User: Which surface of this DUF4160 domain-containing protein from Alphaproteobacteria does my antibody Fv cover?

Target: MMTTVTQIGKIKISVYADDHNPPHFHVASPEAVAIVRIRDVVVIGGDEAHAHVKVAIEWAKRHRERIALVWIEMNG

Starting Fv: VH: EVQLLQSGAELVRPGALVKLSCKASGFSIDDIINHWVKQRPEQGLEWFGWITALLDLIIYDPKFQGKASITADTSSNTAYLQLSSLTSEDTAVYYCAGQLFGQHKIEYWGQGTSVTVSS VL: DVLMTQTPLSLPVSLGDQASISCRSSQSLLSSYGNNRLEWYLQKPGQSPKLLIYKASNRFSGVPDRFSGSGSGTDFTLKISRVEAEDLGVYYCFQSLHLPYTFGGGTKLEIK

Here is the predicted structure of the unmutated complex.
Amino acid sequence: MMTTVTQIGKIKISVYADDHNPPHFHVASPEAVAIVRIRDVVVIGGDEAHAHVKVAIEWAKRHRERIALVWIEMNG
Amino acid sequence: EVQLLQSGAELVRPGALVKLSCKASGFSIDDIINHWVKQRPEQGLEWFGWITALLDLIIYDPKFQGKASITADTSSNTAYLQLSSLTSEDTAVYYCAGQLFGQHKIEYWGQGTSVTVSS
Amino acid sequence: DVLMTQTPLSLPVSLGDQASISCRSSQSLLSSYGNNRLEWYLQKPGQSPKLLIYKASNRFSGVPDRFSGSGSGTDFTLKISRVEAEDLGVYYCFQSLHLPYTFGGGTKLEIK
């Protein structure tokens, strides 16, 4: 089960029901993927240096509460 | 052995501040959403906020922002509720309650803490 | 805020009767994942609330099978097939989909 929280052009920010500890979200685009810890918006896997991931991180820092609430709705 | 144990009854004056505690035993406070619920004398239940330390997120009912401050201390495995600028409207029993992640249910309830605001 | 309306406010019964309590919400409680975020709690005098039913129809562990929950969306029902003395108290419905979360006003189950 996956929910797309938002999409910025071709960059998707998504939350999955299959939760690995710690709570995290996924960034995916045609060019890059990353896994990001929700608590502090820190990349814990994937291509942190890619421009698409940096765009997603900037958005996520401003909308962390929204991502966390989606995660809670799915995994809470 | 799994429980939420709340601090003892409080008798306080209007305008004062009180801090209530809710200690988890048998599980980590990081494993729950910790809800807070108010019940005025002979009245129904009113949810007013929760905290999840794992996500570093606190949500309040807007009616309680400024009145209530919810915190958690993972090292002592304890959640806290601070009530400020107390009035007679704050006289109530305050419950902390726990929802394990992945369960979508509030299954653990503390025994409640009675707060009496006496002029 | 989602308004949760319980009926009746007071439900006098004889032991062994069937009891039925209604809860209606001002907004749908059906999540995008297909479950209703509606719970039922019982509060006995002098005690904390205790969970009976979650996701509208799932009986919590240790809750007798004479309790059943039903409904979807905005209209929910709790039934007790044969009331026992230990079932007396105040029943609350609770929604956990829309912030702020809200309780119904309660239904007092009491002896005639």

Reply: Mainly the target's C-terminal helix, R64 to N75, and terminal G76, with M1, T3, P23, I38 and R39 alongside. Numbering is sequential along each chain, not by an antibody scheme. All structures and binding outcomes here are computer predictions, not measurements.

User: Could heavy-chain L to F at position 54 and G to P at 102 cost the binder some grip?

Reply: Yes, the predicted grip loosens. Originally, L54 in CDR-H2 rests on target P23, and G102 in CDR-H3 makes backbone hydrogen bonds with target N75 and G76. Proline lacks a backbone NH and might disrupt that pairing, but the variant has no reliable pose to check. The starting design remains the reference.

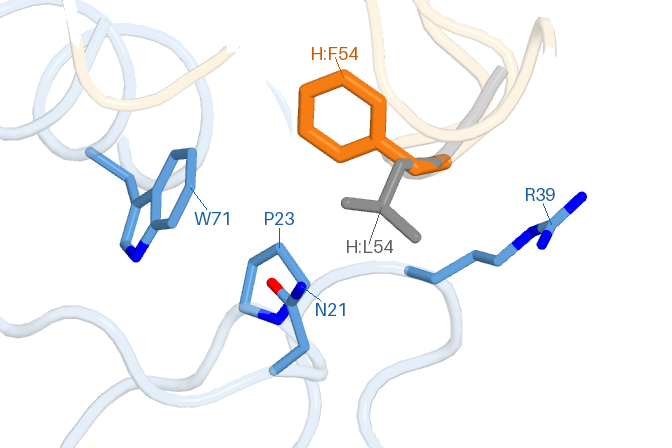
Heavy-chain L to F at 54 near target P23 and W71, with the old side chain gray, the new orange and target residues blue. In every panel, a dashed line is a polar contact in that particular model; only those that persist from model to model count as bonds in the text.

User: Heavy-chain L to I at position 100, with light-chain Y to R at 33 and L to M at 99: good idea or bad?

Reply: Bad; predicted binding drops, so the reference stands. Light-chain Y33 in CDR-L1 lies against target M1, E73 and M74 and hydrogen-bonds to T3, whereas arginine only grazes this patch, perhaps suiting the methionines less than a ring. Light-chain 99 in CDR-L3 loses target L69, and heavy-chain 100 loses its faint touch on G76.

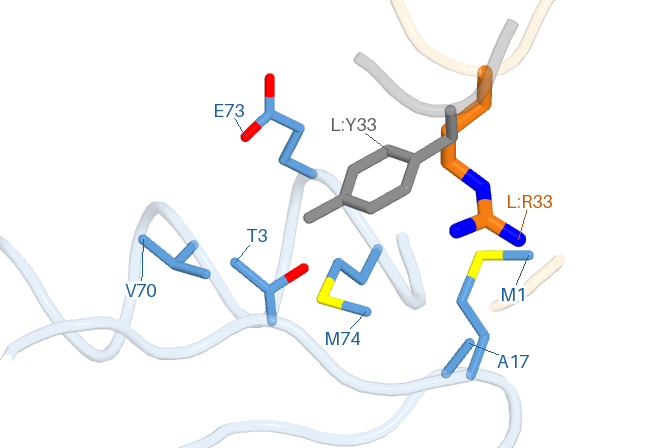
Light-chain Y to R at 33 near target M1, T3, E73 and M74.

User: Does heavy-chain I to E at position 59, with light-chain L to Y at 97, gain or lose affinity?

Reply: It loses predicted affinity and is set aside. Tyrosine in CDR-L3 improves contact with target E73. But heavy-chain 59 in CDR-H2, which rests on target E65 and L69, now brings a negative charge near E65, probably causing repulsion. Heavy-chain Q103 and H104 also lose backbone bonds to target G76.

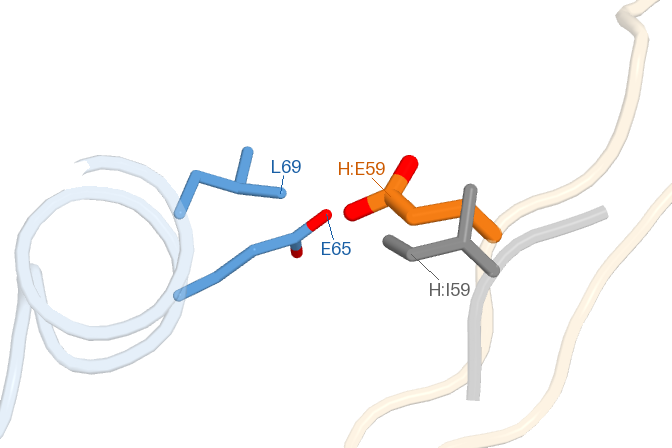
Heavy-chain I to E at 59 near target E65 and L69.

User: Could heavy-chain F to Y at position 101, G to N at 102 and H to F at 104 weaken the hold?

Reply: No, the modelled hold tightens, making this the reference. In CDR-H3, Y101 keeps target W71 and adds I72, N102 adds packing on N75, and F104 spreads from G76 onto M74 and N75, giving up histidine's side-chain hydrogen bond. The backbone pairing survives, so fuller coverage of the helix end plausibly helps, though no replacement is isolated.

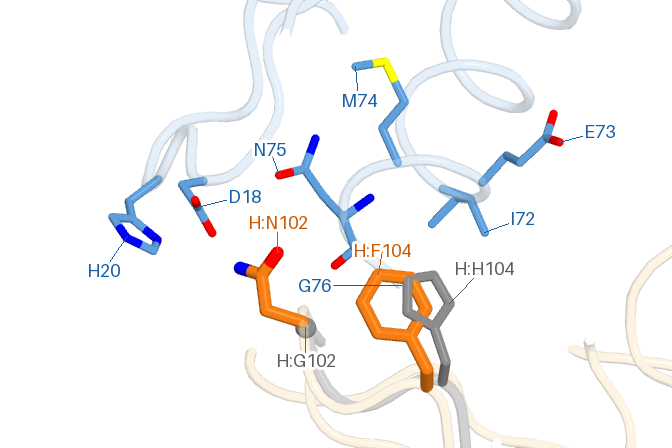
Heavy-chain H to F at 104 and G to N at 102 near target M74, N75 and G76.

User: Is heavy-chain A to E at position 53, with L to N at 55, a good idea?

Reply: No, predicted binding falls sharply, and the reference stays. In CDR-H2, A53 makes a backbone hydrogen bond to target R39, while L55 nestles among P23, I38, A68, W71 and I72. Polar asparagine probably suits that greasy pocket poorly, but no dependable pose emerges.

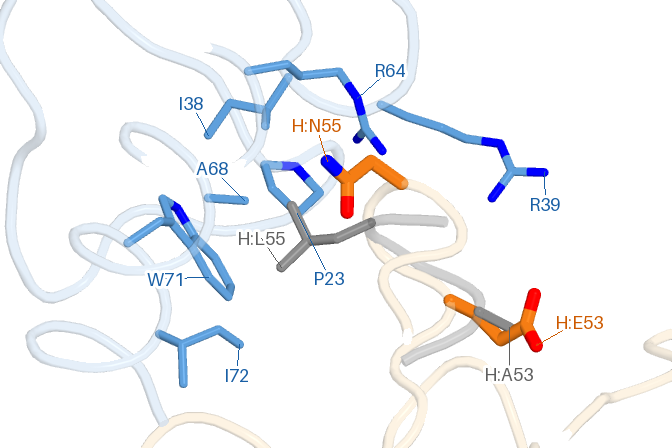
Heavy-chain L to N at 55 and A to E at 53, laid onto the reference pose near target P23, I38, R39 and W71.

User: Is affinity gained or lost with heavy-chain I to A at position 33 and light-chain L to I at 99?

Reply: Much is lost in the prediction, so neither is kept. Alanine in CDR-H1 no longer reaches target I72, and the differently branched isoleucine only brushes L69. Heavy-chain W50 loses L69 too, suggesting looser hydrophobic packing along the helix.

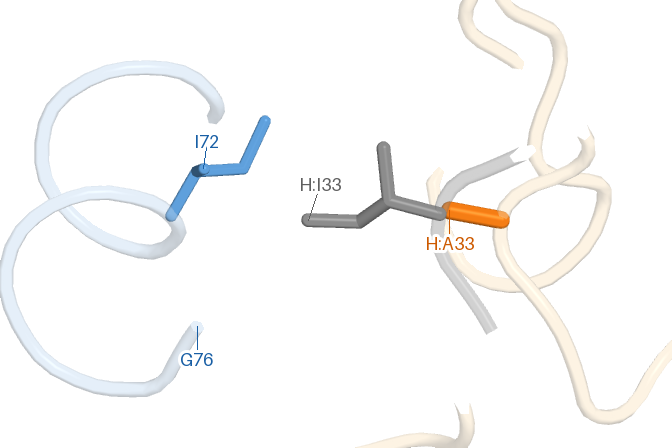
Heavy-chain I to A at 33 near target I72 and G76.

User: Could heavy-chain I to N at position 33 and F to N at 104 loosen the grip?

Reply: Yes, the computed grip loosens greatly, and the reference holds. I33 covers target I72, and F104 covers M74 through G76. Asparagine offers less nonpolar surface at both sites, a possible cause, though the variant's placement is too uncertain to tell.

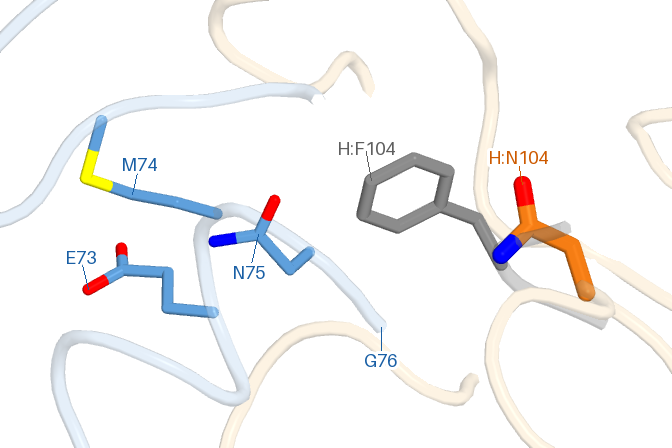
Heavy-chain F to N at 104 near target M74, N75 and G76.

User: Heavy-chain D to T at position 30, with light-chain Y to F at 33: good or bad for binding?

Reply: Good; predicted affinity rises, and this becomes the reference. Phenylalanine gives up the hydrogen bond to target T3 but still covers M1, E73 and M74, suggesting the ring matters more than the hydroxyl. Heavy-chain 30 in CDR-H1 makes no lasting contact either way, so the contacts leave the gain unexplained.

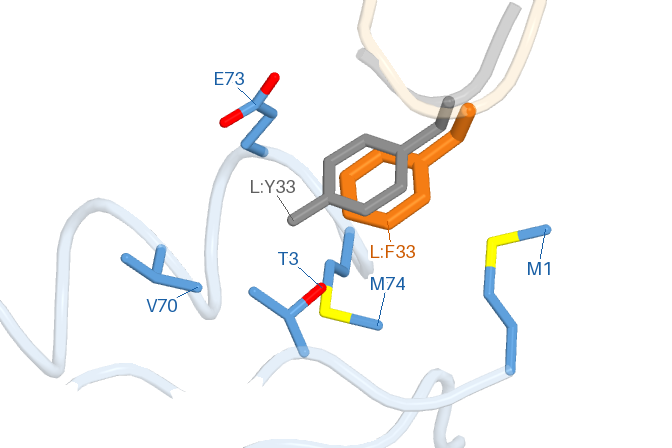
Light-chain Y to F at 33 near target M1, T3, E73 and M74.

User: Which way does affinity move with heavy-chain L to F at position 54 and I to Q at 59?

Reply: Steeply down in the prediction, leaving the reference unchanged. F54 reaches beyond target P23 to W71 and I72, and Q59 hydrogen-bonds to E65 while keeping L69. Light-chain L99 loses target L69, however. Perhaps the larger ring shifts the fit, but the added contacts hardly explain such a drop.

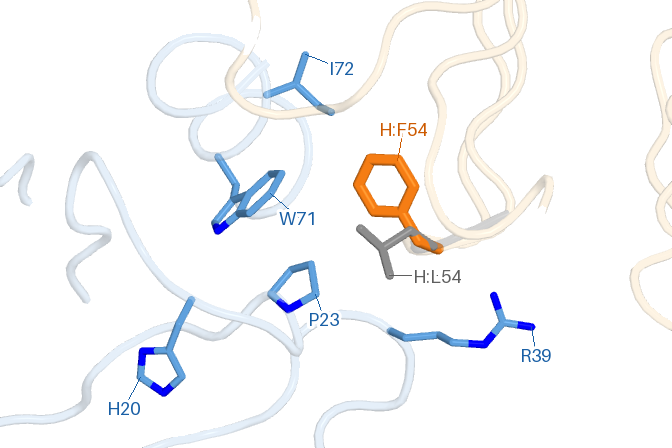
Heavy-chain L to F at 54 near target P23, W71 and I72.

User: Might heavy-chain L to Y at position 57 and Y to W at 101 cost some grip?

Reply: Yes, a great deal of predicted grip, so both are dropped. Y57 in CDR-H2 extends from target E65 onto A68, L69 and I72, and W101 adds G76. Meanwhile heavy-chain I33, W50 and L55 lose target I72, L69 and A68 respectively. The bigger rings seem to displace existing packing.

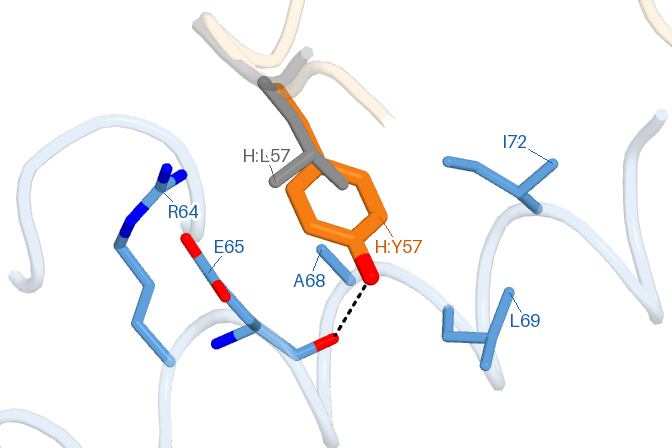
Heavy-chain L to Y at 57 near target E65, A68, L69 and I72.

User: Good idea or bad: heavy-chain I to F at position 33 and N to H at 102?

Reply: Bad; modelled binding drops heavily, and the reference stays. F33 adds target G76 to I72, and H102 gains W71. But heavy-chain 102 and 103 lose their backbone bonds to target G76, and heavy-chain W50 and I59 leave L69. Extra bulk may unseat the helix.

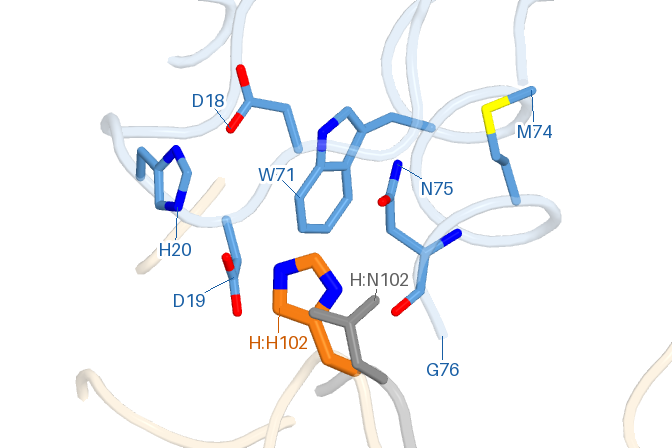
Heavy-chain N to H at 102 near target W71, N75 and G76.

User: Does light-chain S to R at position 32, with S to L at 96, lose or gain affinity?

Reply: It gains predicted affinity and becomes the reference. Serine in CDR-L1 scarcely reaches target E73, while the longer, positive arginine lies against it and forms a salt bridge. That is the likeliest cause, since light-chain 96 in CDR-L3 stays off the target, though an indirect effect is possible. Heavy-chain I33 slips to a faint touch on target I72.

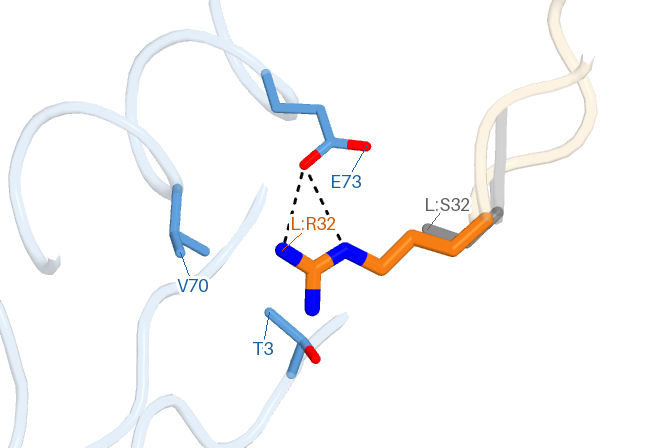
Light-chain S to R at 32 near target V70 and E73.

User: Could heavy-chain I to P at position 33 and D to T at 56 weaken binding?

Reply: Yes, predicted binding weakens greatly, so the reference stands. Proline leaves the target altogether. T56 in CDR-H2 keeps the backbone bond to target R64 but loses R39, whose positive charge presumably suits aspartate. Heavy-chain W50 also loses target L69, and N102 its bond to G76.

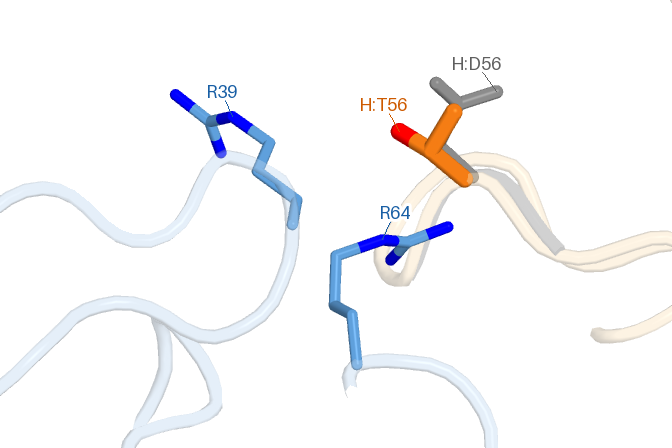
Heavy-chain D to T at 56 near target R39 and R64.

User: Are heavy-chain Y to P at position 101 and N to L at 102 a good idea?

Reply: No, computed binding drops, and neither is kept. P101 still touches target W71 and L102 still touches N75, but heavy-chain 102 and 103 lose their backbone bonds to G76, and heavy-chain L55 loses W71. Proline may bend CDR-H3 out of register.

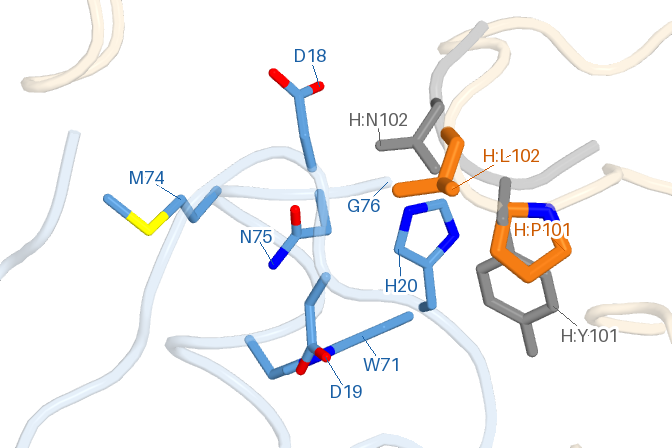
Heavy-chain Y to P at 101 and N to L at 102 near target W71, N75 and G76.

User: Do heavy-chain T to S at position 52 and light-chain N to L at 35 raise or lower affinity?

Reply: They raise predicted affinity, giving a new reference. In CDR-H2, serine drops threonine's faint touch on target I72, and heavy-chain I33 settles back onto that residue, possibly because it has more room. Light-chain 35 in CDR-L1 makes no steady contact before or after, so the cause remains uncertain.

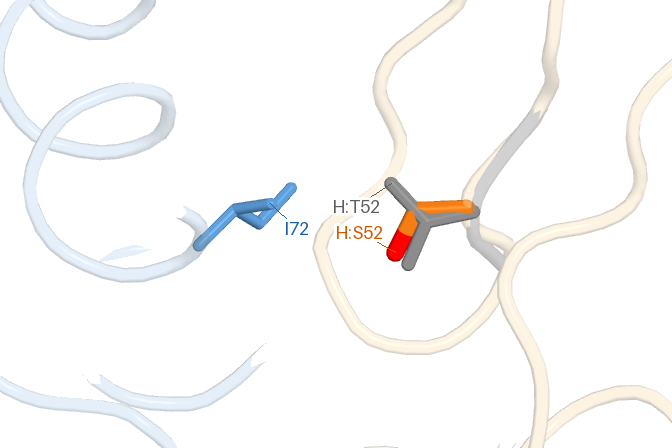
Heavy-chain T to S at 52 near target I72.

User: Which design is best overall?

Reply: That latest reference, with a confidently modelled interface and far better predicted binding than the start.

Final Fv: VH: EVQLLQSGAELVRPGALVKLSCKASGFSITDIINHWVKQRPEQGLEWFGWISALLDLIIYDPKFQGKASITADTSSNTAYLQLSSLTSEDTAVYYCAGQLYNQFKIEYWGQGTSVTVSS VL: DVLMTQTPLSLPVSLGDQASISCRSSQSLLSRFGLNRLEWYLQKPGQSPKLLIYKASNRFSGVPDRFSGSGSGTDFTLKISRVEAEDLGVYYCFQLLHLPYTFGGGTKLEIK

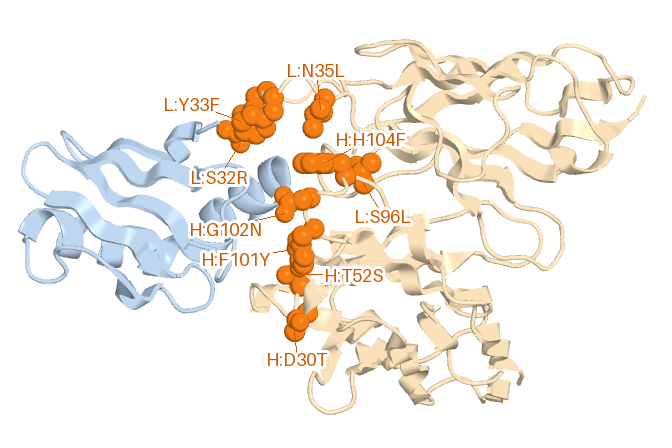
The final complex, with the target pale blue, the binder pale orange and side chains that differ from the start as orange spheres.

User: What does this target want from a binder?

Reply: The predictions favor closely fitted hydrophobic side chains along its helix. Heavy-chain L55 fills the pocket by target P23, I38 and W71, with L54 beside it. Heavy-chain I33, W50 and I59, with light-chain L99, cover target L69 and I72.

At the helix end, they favor aromatic heavy-chain Y101 and F104, with N102 and the CDR-H3 backbone pairing to target N75 and G76. Light-chain F33 supplies a ring for the target's methionines, while light-chain R32 complements target E73 and heavy-chain D56 sits against R39.

They disfavor negative charge near target E65, polar replacements at hydrophobic contacts, proline in CDR-H3, and larger rings that displace neighbors. Every design replacing heavy-chain I33 fares much worse. Because replacements always come in groups, these preferences remain inferences.